Engineer: The site on this Bet v I/Major latex protein domain-containing protein from Pentapetalae is a strand that mixes charged and greasy side chains, with a helix alongside. How does a minibinder satisfy that patchwork and the strand's backbone together?

The target sequence is MALTGKLEVEMEINSPADKFYNIFRRQAHHIPNICSDKVHQIDVHEGDWETPGSVKNWGYTLGGTSMSLKETVESVDDENKSITFKVVDGEIMNHFKCFKSNLQVKAKDEGSLVKWSLEYEKVNKDVPNPDAYLEFAVNVTKDIESHYLKA

The starting binder, 84 residues long, is SIRDLKISVSYRFSDDGRTVQADLRINGQLVPAELIARDPRDLRVWQNTLPVRVDGEDYLVTVTIVRDDDGDVRVIVTVYDDDQ

Folding the sequences together gives this model.
């Protein structure tokens, strides 16, 4: 219906908030080894793994199709464990004029709350909502928790 | 705008599992919702869509709770502008 929309998911994980946040914030190079069936490759295109404004290339599979994108770190709030990524290139842009994701991690007494927020603008009304990308983020989150963080 | 919405959700399952009472907080505004199981014989997805007016703008908000095969719960919020 509308071209502009927002999808959010909130889920509990067993890992400490700082540890989970830091993977996306500074240590994305580990993700392809943890989630190899979903994420095949992440490379630094511009900058490095840690500096805000850096650009990374992602090679991934969505719905059985291999794809790639470039994303930049648009903003960082390390104190609140929030990081926003903006897509700047990739097949995803055939369907979305704008696509951003935000990760926010909040500590709990035990474990953490992880929130992924997708903000988007479709190229036209026939484009389906990006539920598949939200599910992708959830599944990557579960893989990281299970394998890397010893949940 | 959608970008400016800060959303949090708390929820409680009914005793029989057919409904979920959700309290959405959108930019501080409390929006209670009752989520109903999408399939009463398969209690894995509860959902409701409601119109919400926040800061003078109209939105459609869908709240979905999903319980997966492992018993883990996810809360999904979908927001659209409810204007022309």

Analyst: It begins with backbone pairing: binder Val75, Val77 and Val79 hydrogen-bond to target Glu10, Glu8 and Lys6. All structures and effects here come from comparing computed predictions, and none is measured. Each trial is judged against the baseline, the best design so far.

Engineer: Does Asp68Val/Ile76Val cost us anything in binding to the target?

Analyst: Yes, a great deal of predicted binding is lost. In the baseline, binder Asp68 forms a salt bridge with target Lys142, and binder Ile76 rests against target Val9. The mutations remove a charge and shorten a hydrophobic side chain, but the variant cannot be placed reliably, so their shares are unknown.

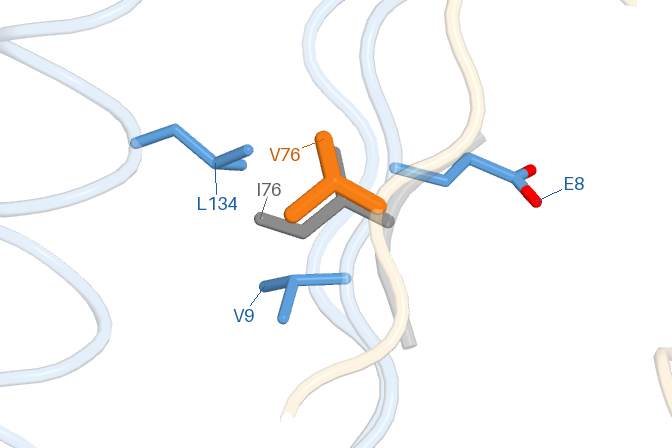
Ile76Val is shown with the old side chain gray, the new one orange, and target Glu8, Val9 and Leu134 blue. Dashes in these pictures mark polar contacts in a single prediction; the description keeps to bonds found in a majority of the models.

Engineer: Does Asp72Arg weaken the interaction between the binder and the target?

Analyst: No, the modelled interaction tightens greatly. Asp72, on the binder's pairing strand, has no lasting partner, whereas arginine forms a salt bridge with Glu145 on the target helix. Its length and positive charge probably both help. Binder Arg74 also gains contact with target Met11. This becomes the baseline.

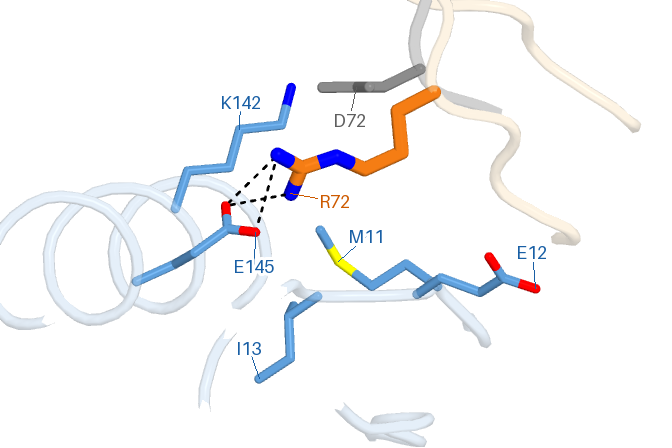
Asp72Arg is shown with target Met11, Glu12, Lys142 and Glu145.

Engineer: Sort Arg72Asp/Tyr80Asp into one of three bins: stronger binder, weaker binder, or no change.

Analyst: Weaker binder, by a wide predicted margin. The bridge to target Glu145 goes, as does one between binder Arg74 and target Glu135. Binder position 80 gives up its hydrogen bond and packing with target Asn129. Undoing the previous gain could explain the drop without any harm from Asp80.

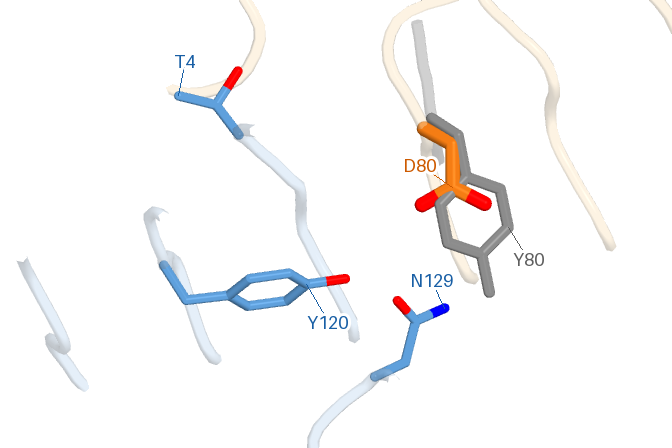
Tyr80Asp is shown with target Thr4, Tyr120 and Asn129.

Engineer: Should I prioritize Arg72Val/Val73Phe when choosing which binders to make?

Analyst: No, deprioritize it; predicted binding falls sharply. Binder Val72 lies against target Met11 and Lys142 but cannot bridge to Glu145, while binder position 73 only skims the target with either side chain. A new salt bridge from binder Asp70 to target Lys142 apparently fails to compensate, and binder Arg74 leaves target Met11.

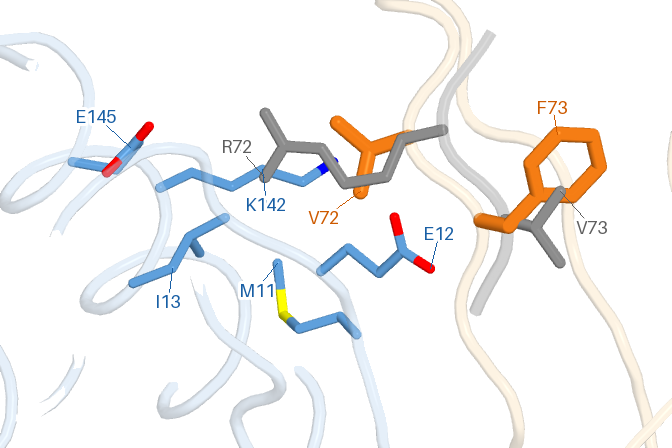
Arg72Val/Val73Phe is shown with target Met11, Glu12, Lys142 and Glu145.

Engineer: What would you expect if Arg3Gly/Asp81Glu were tested against the target?

Analyst: Expect roughly unchanged binding. Glycine removes a positive charge from the binder's loop near target Lys100, and binder Ile7 gains contact with target Glu8, without a net benefit. Either acid at binder position 81 merely grazes target Ala2 and Thr4. The baseline stays.

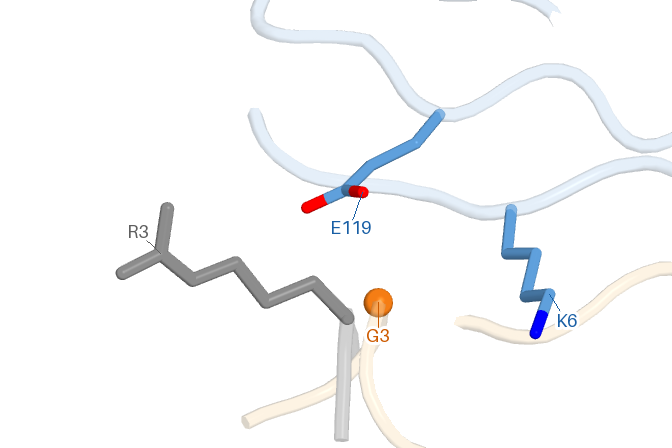
Arg3Gly is shown with target Lys6 and Glu119.

Engineer: What's the effect of Gln84Asn on binding?

Analyst: Neutral, as predicted. The binder's terminal glutamine hardly reaches target Met1, and the shorter asparagine has no regular contact, so there seems little to lose.

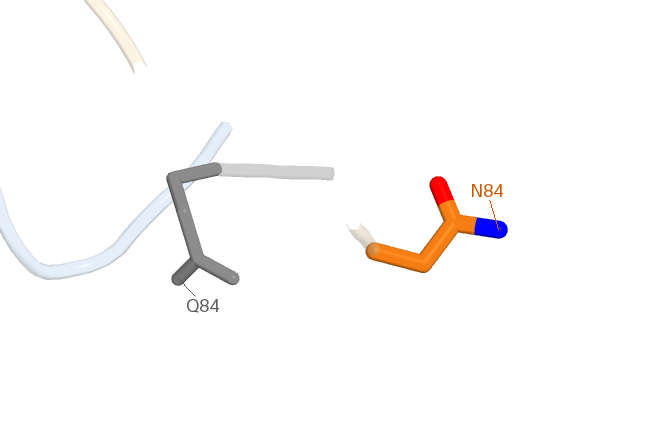
Gln84Asn is shown with the old binder laid onto the new pose and no target residue close enough to draw.

Engineer: Does Val77Glu/Val79Phe cost us any binding?

Analyst: Yes, the computed loss is large. Both positions keep their backbone hydrogen bonds, and binder Phe79 adds packing against target Lys6. However, binder Glu77 sits close to target Glu8 and Glu10. Repulsion among these acids is a plausible cause, though the bulky ring may contribute.

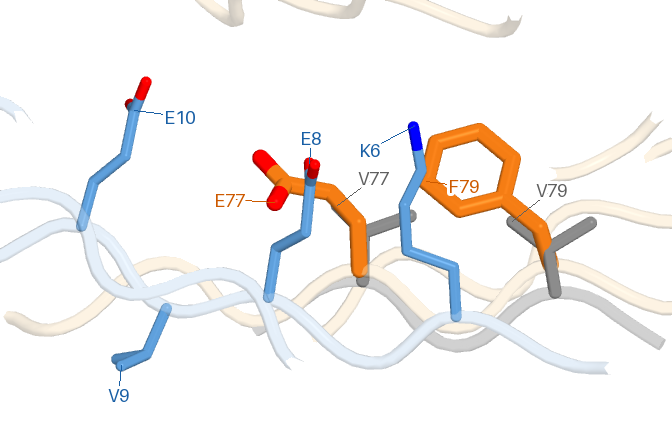
Val77Glu/Val79Phe is shown with target Lys6, Glu8, Val9 and Glu10.

Engineer: Does Leu5Asp/Arg72Val weaken the interaction?

Analyst: Yes, it greatly weakens the predicted interaction, and the binder settles in a different pose. Binder position 5 loses its backbone hydrogen bond to target Lys6, and position 72 loses its bridge to target Glu145. Both replacements make only faint contact. Releasing two separate anchors may let the binder shift.

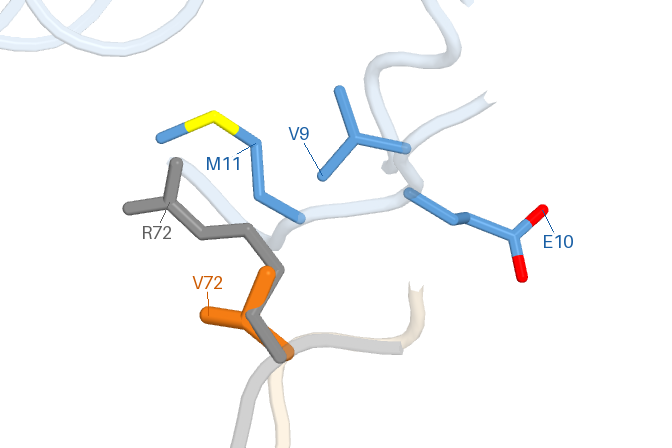
Arg72Val is shown with target Val9, Glu10 and Met11, with the old binder laid onto the new pose.

Engineer: Which bin does Val79Glu belong in: stronger, weaker, or no change?

Analyst: Much weaker, by prediction. An acid might seem a good partner for target Lys6, but Glu79 scarcely meets it and loses valine's backbone hydrogen bond. Binder Ile2 also comes away from target Thr4 and Gly5. Valine favors strand geometry, so it may hold this end in place better.

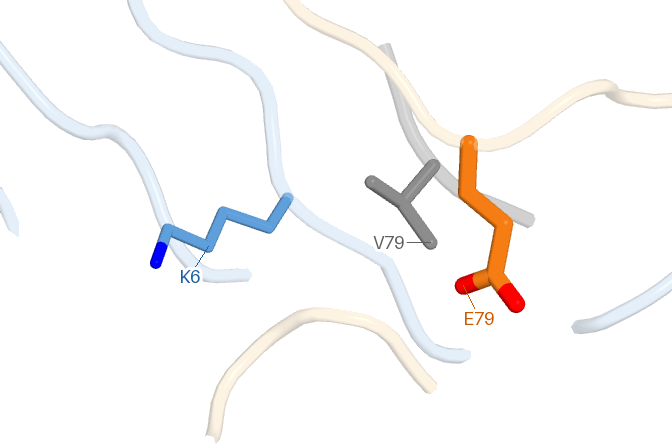
Val79Glu is shown with target Lys6.

Engineer: Should I prioritize Val75Lys?

Analyst: No particular reason; predicted binding is about the same. Lysine keeps the backbone hydrogen bond to target Glu10 and adds packing and a salt bridge with it. The cost of ordering and dehydrating a flexible, charged side chain may cancel that gain. The baseline keeps valine.

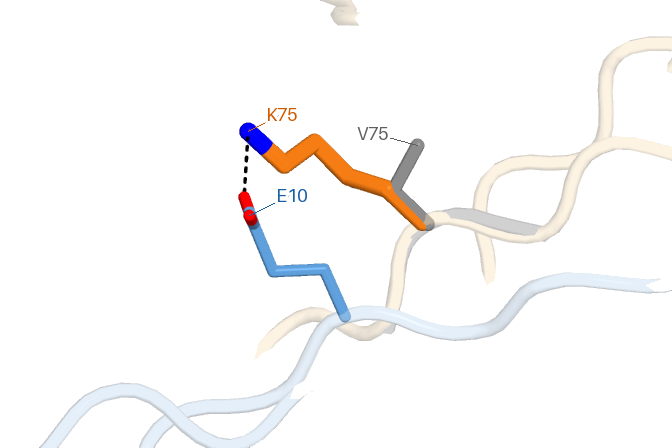
Val75Lys is shown with target Glu10.

Engineer: What would you expect from Arg3Ala/Ile76Ala?

Analyst: Expect weaker binding, likely. Binder Ala76 only brushes target Val9, where isoleucine sits snugly. Binder Ala3 removes the charge near target Lys100, and binder Ile2 gains a backbone hydrogen bond to target Lys6. Since losing that arginine is tolerated in the glycine variant, the lost packing at 76 is the likelier cause.

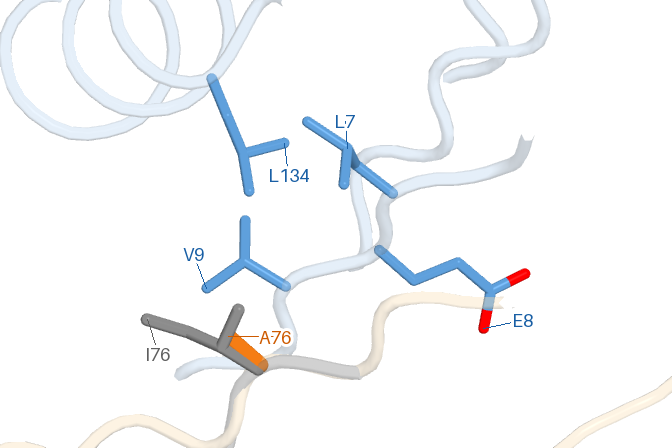
Ile76Ala is shown with target Leu7, Glu8, Val9 and Leu134.

Engineer: What does Arg3Gly/Asp39Ser do to binding?

Analyst: Neutral, in the predictions. Binder position 39 lies in a loop with no consistent target contact before or after. Glycine again removes the charge near target Lys100 and only grazes target Lys6 and Glu119, suggesting that this repulsion matters little. Neither mutation is kept.

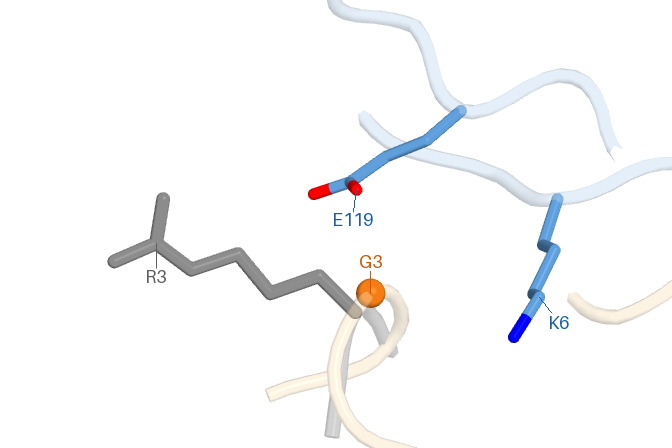
Arg3Gly is shown beside target Lys6 and Glu119.

Engineer: Does Arg74His/Val79Glu cost us anything?

Analyst: Yes, predicted binding drops steeply. Baseline Arg74 lies across target Val9, Met11 and Val138 and bridges to Glu135, while baseline Val79 pairs with target Lys6. The variant has no trustworthy pose to compare. Val79Glu is very damaging alone, so this says little about histidine.

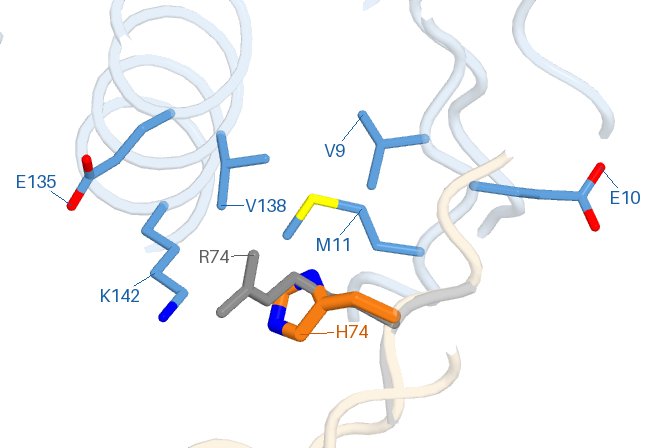
Arg74His is shown with target Val9, Met11, Glu135, Val138 and Lys142.

Engineer: Does Tyr80Asn weaken the interaction?

Analyst: No, the modelled interaction is essentially unaffected. Tyrosine leans on target Asn129 and hydrogen-bonds to it, while asparagine makes only glancing contacts there. The ring's interactions therefore look dispensable, though the baseline stays as it is.

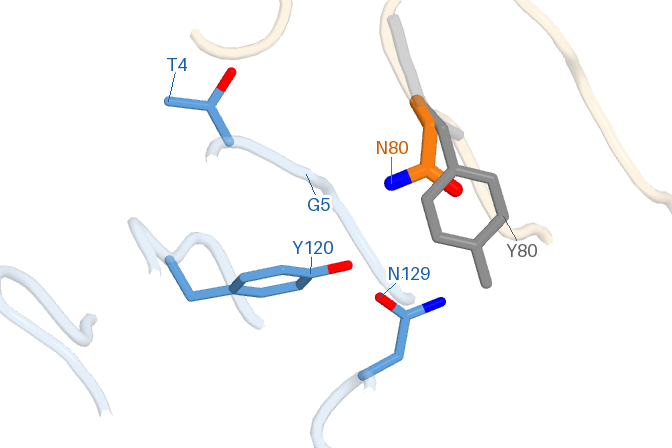
Tyr80Asn is shown with target Thr4, Gly5, Tyr120 and Asn129.

Engineer: Sort Arg3Ser/Arg74Leu: stronger binder, weaker binder, or no change.

Analyst: Stronger binder, as computed. Binder Ser3 trades a like charge near target Lys100 for hydrogen bonds to target Glu119. Binder Leu74 gives up target Val9 and the bridge to Glu135, but still meets Met11 and Val138 without placing a positive charge near target Lys142. Binder Ile2 also gains a backbone hydrogen bond to target Lys6. Either mutation could be responsible, and both enter the baseline.

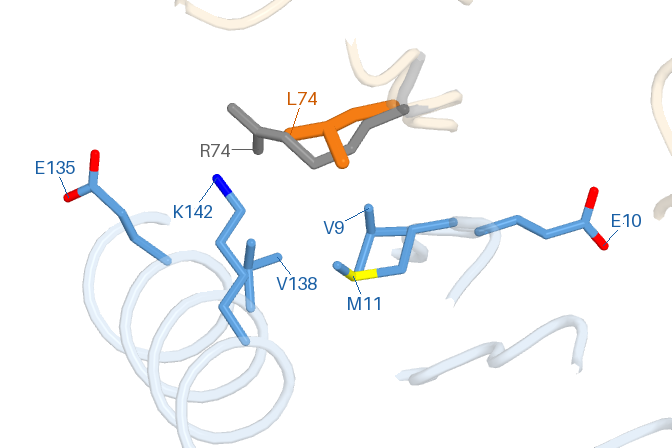
Arg74Leu is shown with target Val9, Met11, Glu135, Val138 and Lys142.

Engineer: Should Ile2Leu be a priority?

Analyst: No particular reason; expected binding holds about level. Leucine loses packing against target Lys6 but keeps the backbone hydrogen bond to it and still covers target Thr4 and Gly5. The two isomers seem to serve this loop equally well, and isoleucine stays.

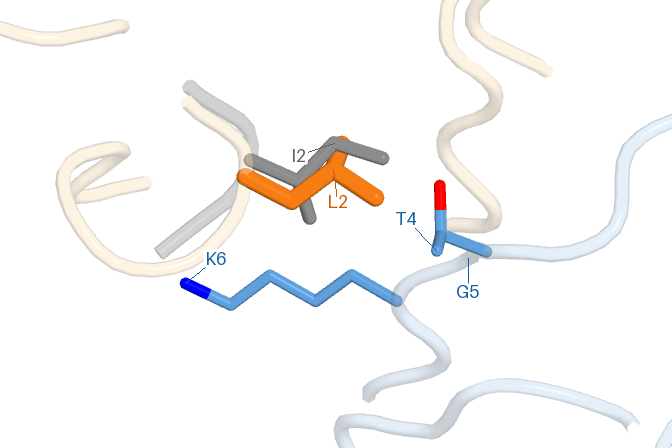
Ile2Leu is shown with target Thr4, Gly5 and Lys6.

Engineer: What would you expect if Ser3Pro/Arg72Asp were applied?

Analyst: Expect much weaker binding, probably. Proline has neither a hydroxyl nor a backbone NH, and the hydrogen bonds to target Glu119 vanish. Binder Asp72 bridges to target Lys142, but forfeits arginine's contacts with target Glu145, Met11 and the Glu12 backbone. That fits the earlier preference for arginine, although proline may add to the loss.

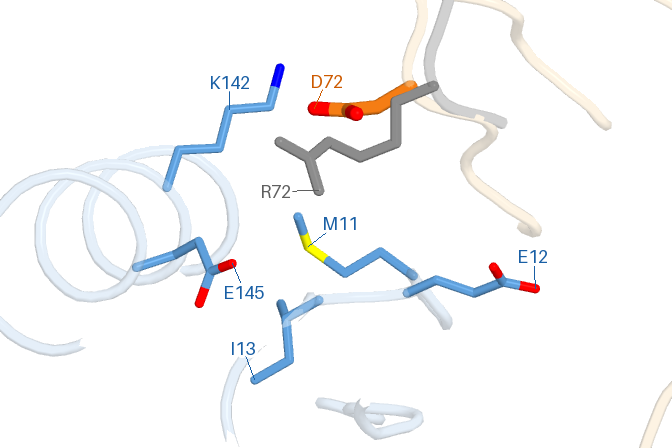
Arg72Asp is shown with target Met11, Glu12, Lys142 and Glu145.

Engineer: What's the effect of Ile7Tyr?

Analyst: Negative, by prediction. Ile7, on the binder's first strand, makes a backbone hydrogen bond to target Lys115. Tyrosine instead presses against target Lys6 and Glu8, while binder Ile2 loses its hydrogen bond to target Lys6. The larger ring may push the neighboring backbone out of position.

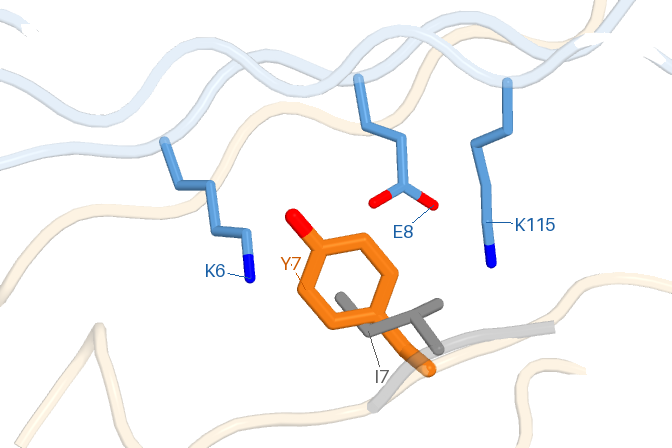
Ile7Tyr is shown with target Lys6, Glu8 and Lys115.

Engineer: Does Thr78Leu/Tyr80Glu cost us anything in binding?

Analyst: No, it gains predicted binding, and both mutations are carried forward. Binder position 78 contacts target Leu7 before and after, and leucine is plausibly a better hydrophobic partner than threonine. Binder Glu80 exchanges tyrosine's contacts with target Asn129 for packing against target Ala2. Neither mutation appears alone, so the gain belongs to the pair.

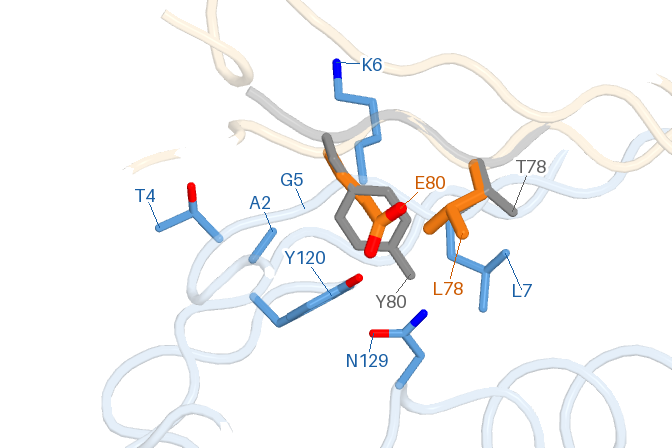
Thr78Leu/Tyr80Glu is shown with target Ala2, Leu7, Tyr120 and Asn129.

Engineer: Which design comes out best overall?

Analyst: The one carrying Arg3Ser/Asp72Arg/Arg74Leu/Thr78Leu/Tyr80Glu. It is predicted to bind far better than the start, with a confidently modelled interface.

Its sequence is SISDLKISVSYRFSDDGRTVQADLRINGQLVPAELIARDPRDLRVWQNTLPVRVDGEDYLVTVTIVRDDDGRVLVIVLVEDDDQ

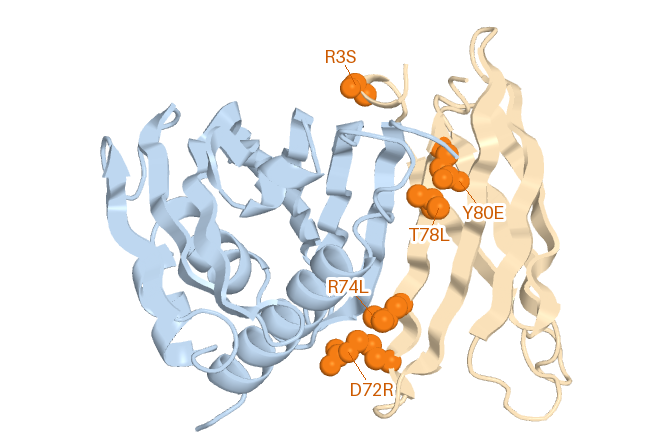
The whole final complex is shown with the target pale blue, the binder pale orange, and side chains that differ from the start as orange spheres.

Engineer: So what does this target want from a binder?

Analyst: The predictions favor a strand whose positions 75, 77 and 79 pair with the backbone of target Glu10, Glu8 and Lys6. Valine suits all three, and 75 also accepts lysine. The clearest side-chain preference is arginine at binder 72, reaching target Glu145. On evidence from paired mutations, they also favor binder Leu74, Ile76 and Leu78 as a hydrophobic row against target Met11, Val9 and Leu7, and a small hydrogen-bonding residue at binder 3 facing target Glu119.

The favored design retains binder Asp68 against target Lys142, plus backbone hydrogen bonds from binder 2 and 5 to target Lys6 and from binder 7 to target Lys115. Binder positions 80 and 84 look more forgiving. The predictions disfavor glutamate at binder 79, tyrosine at 7 and aspartate at 72, and probably also valine at 72, an acid at 77 or a smaller side chain at 76.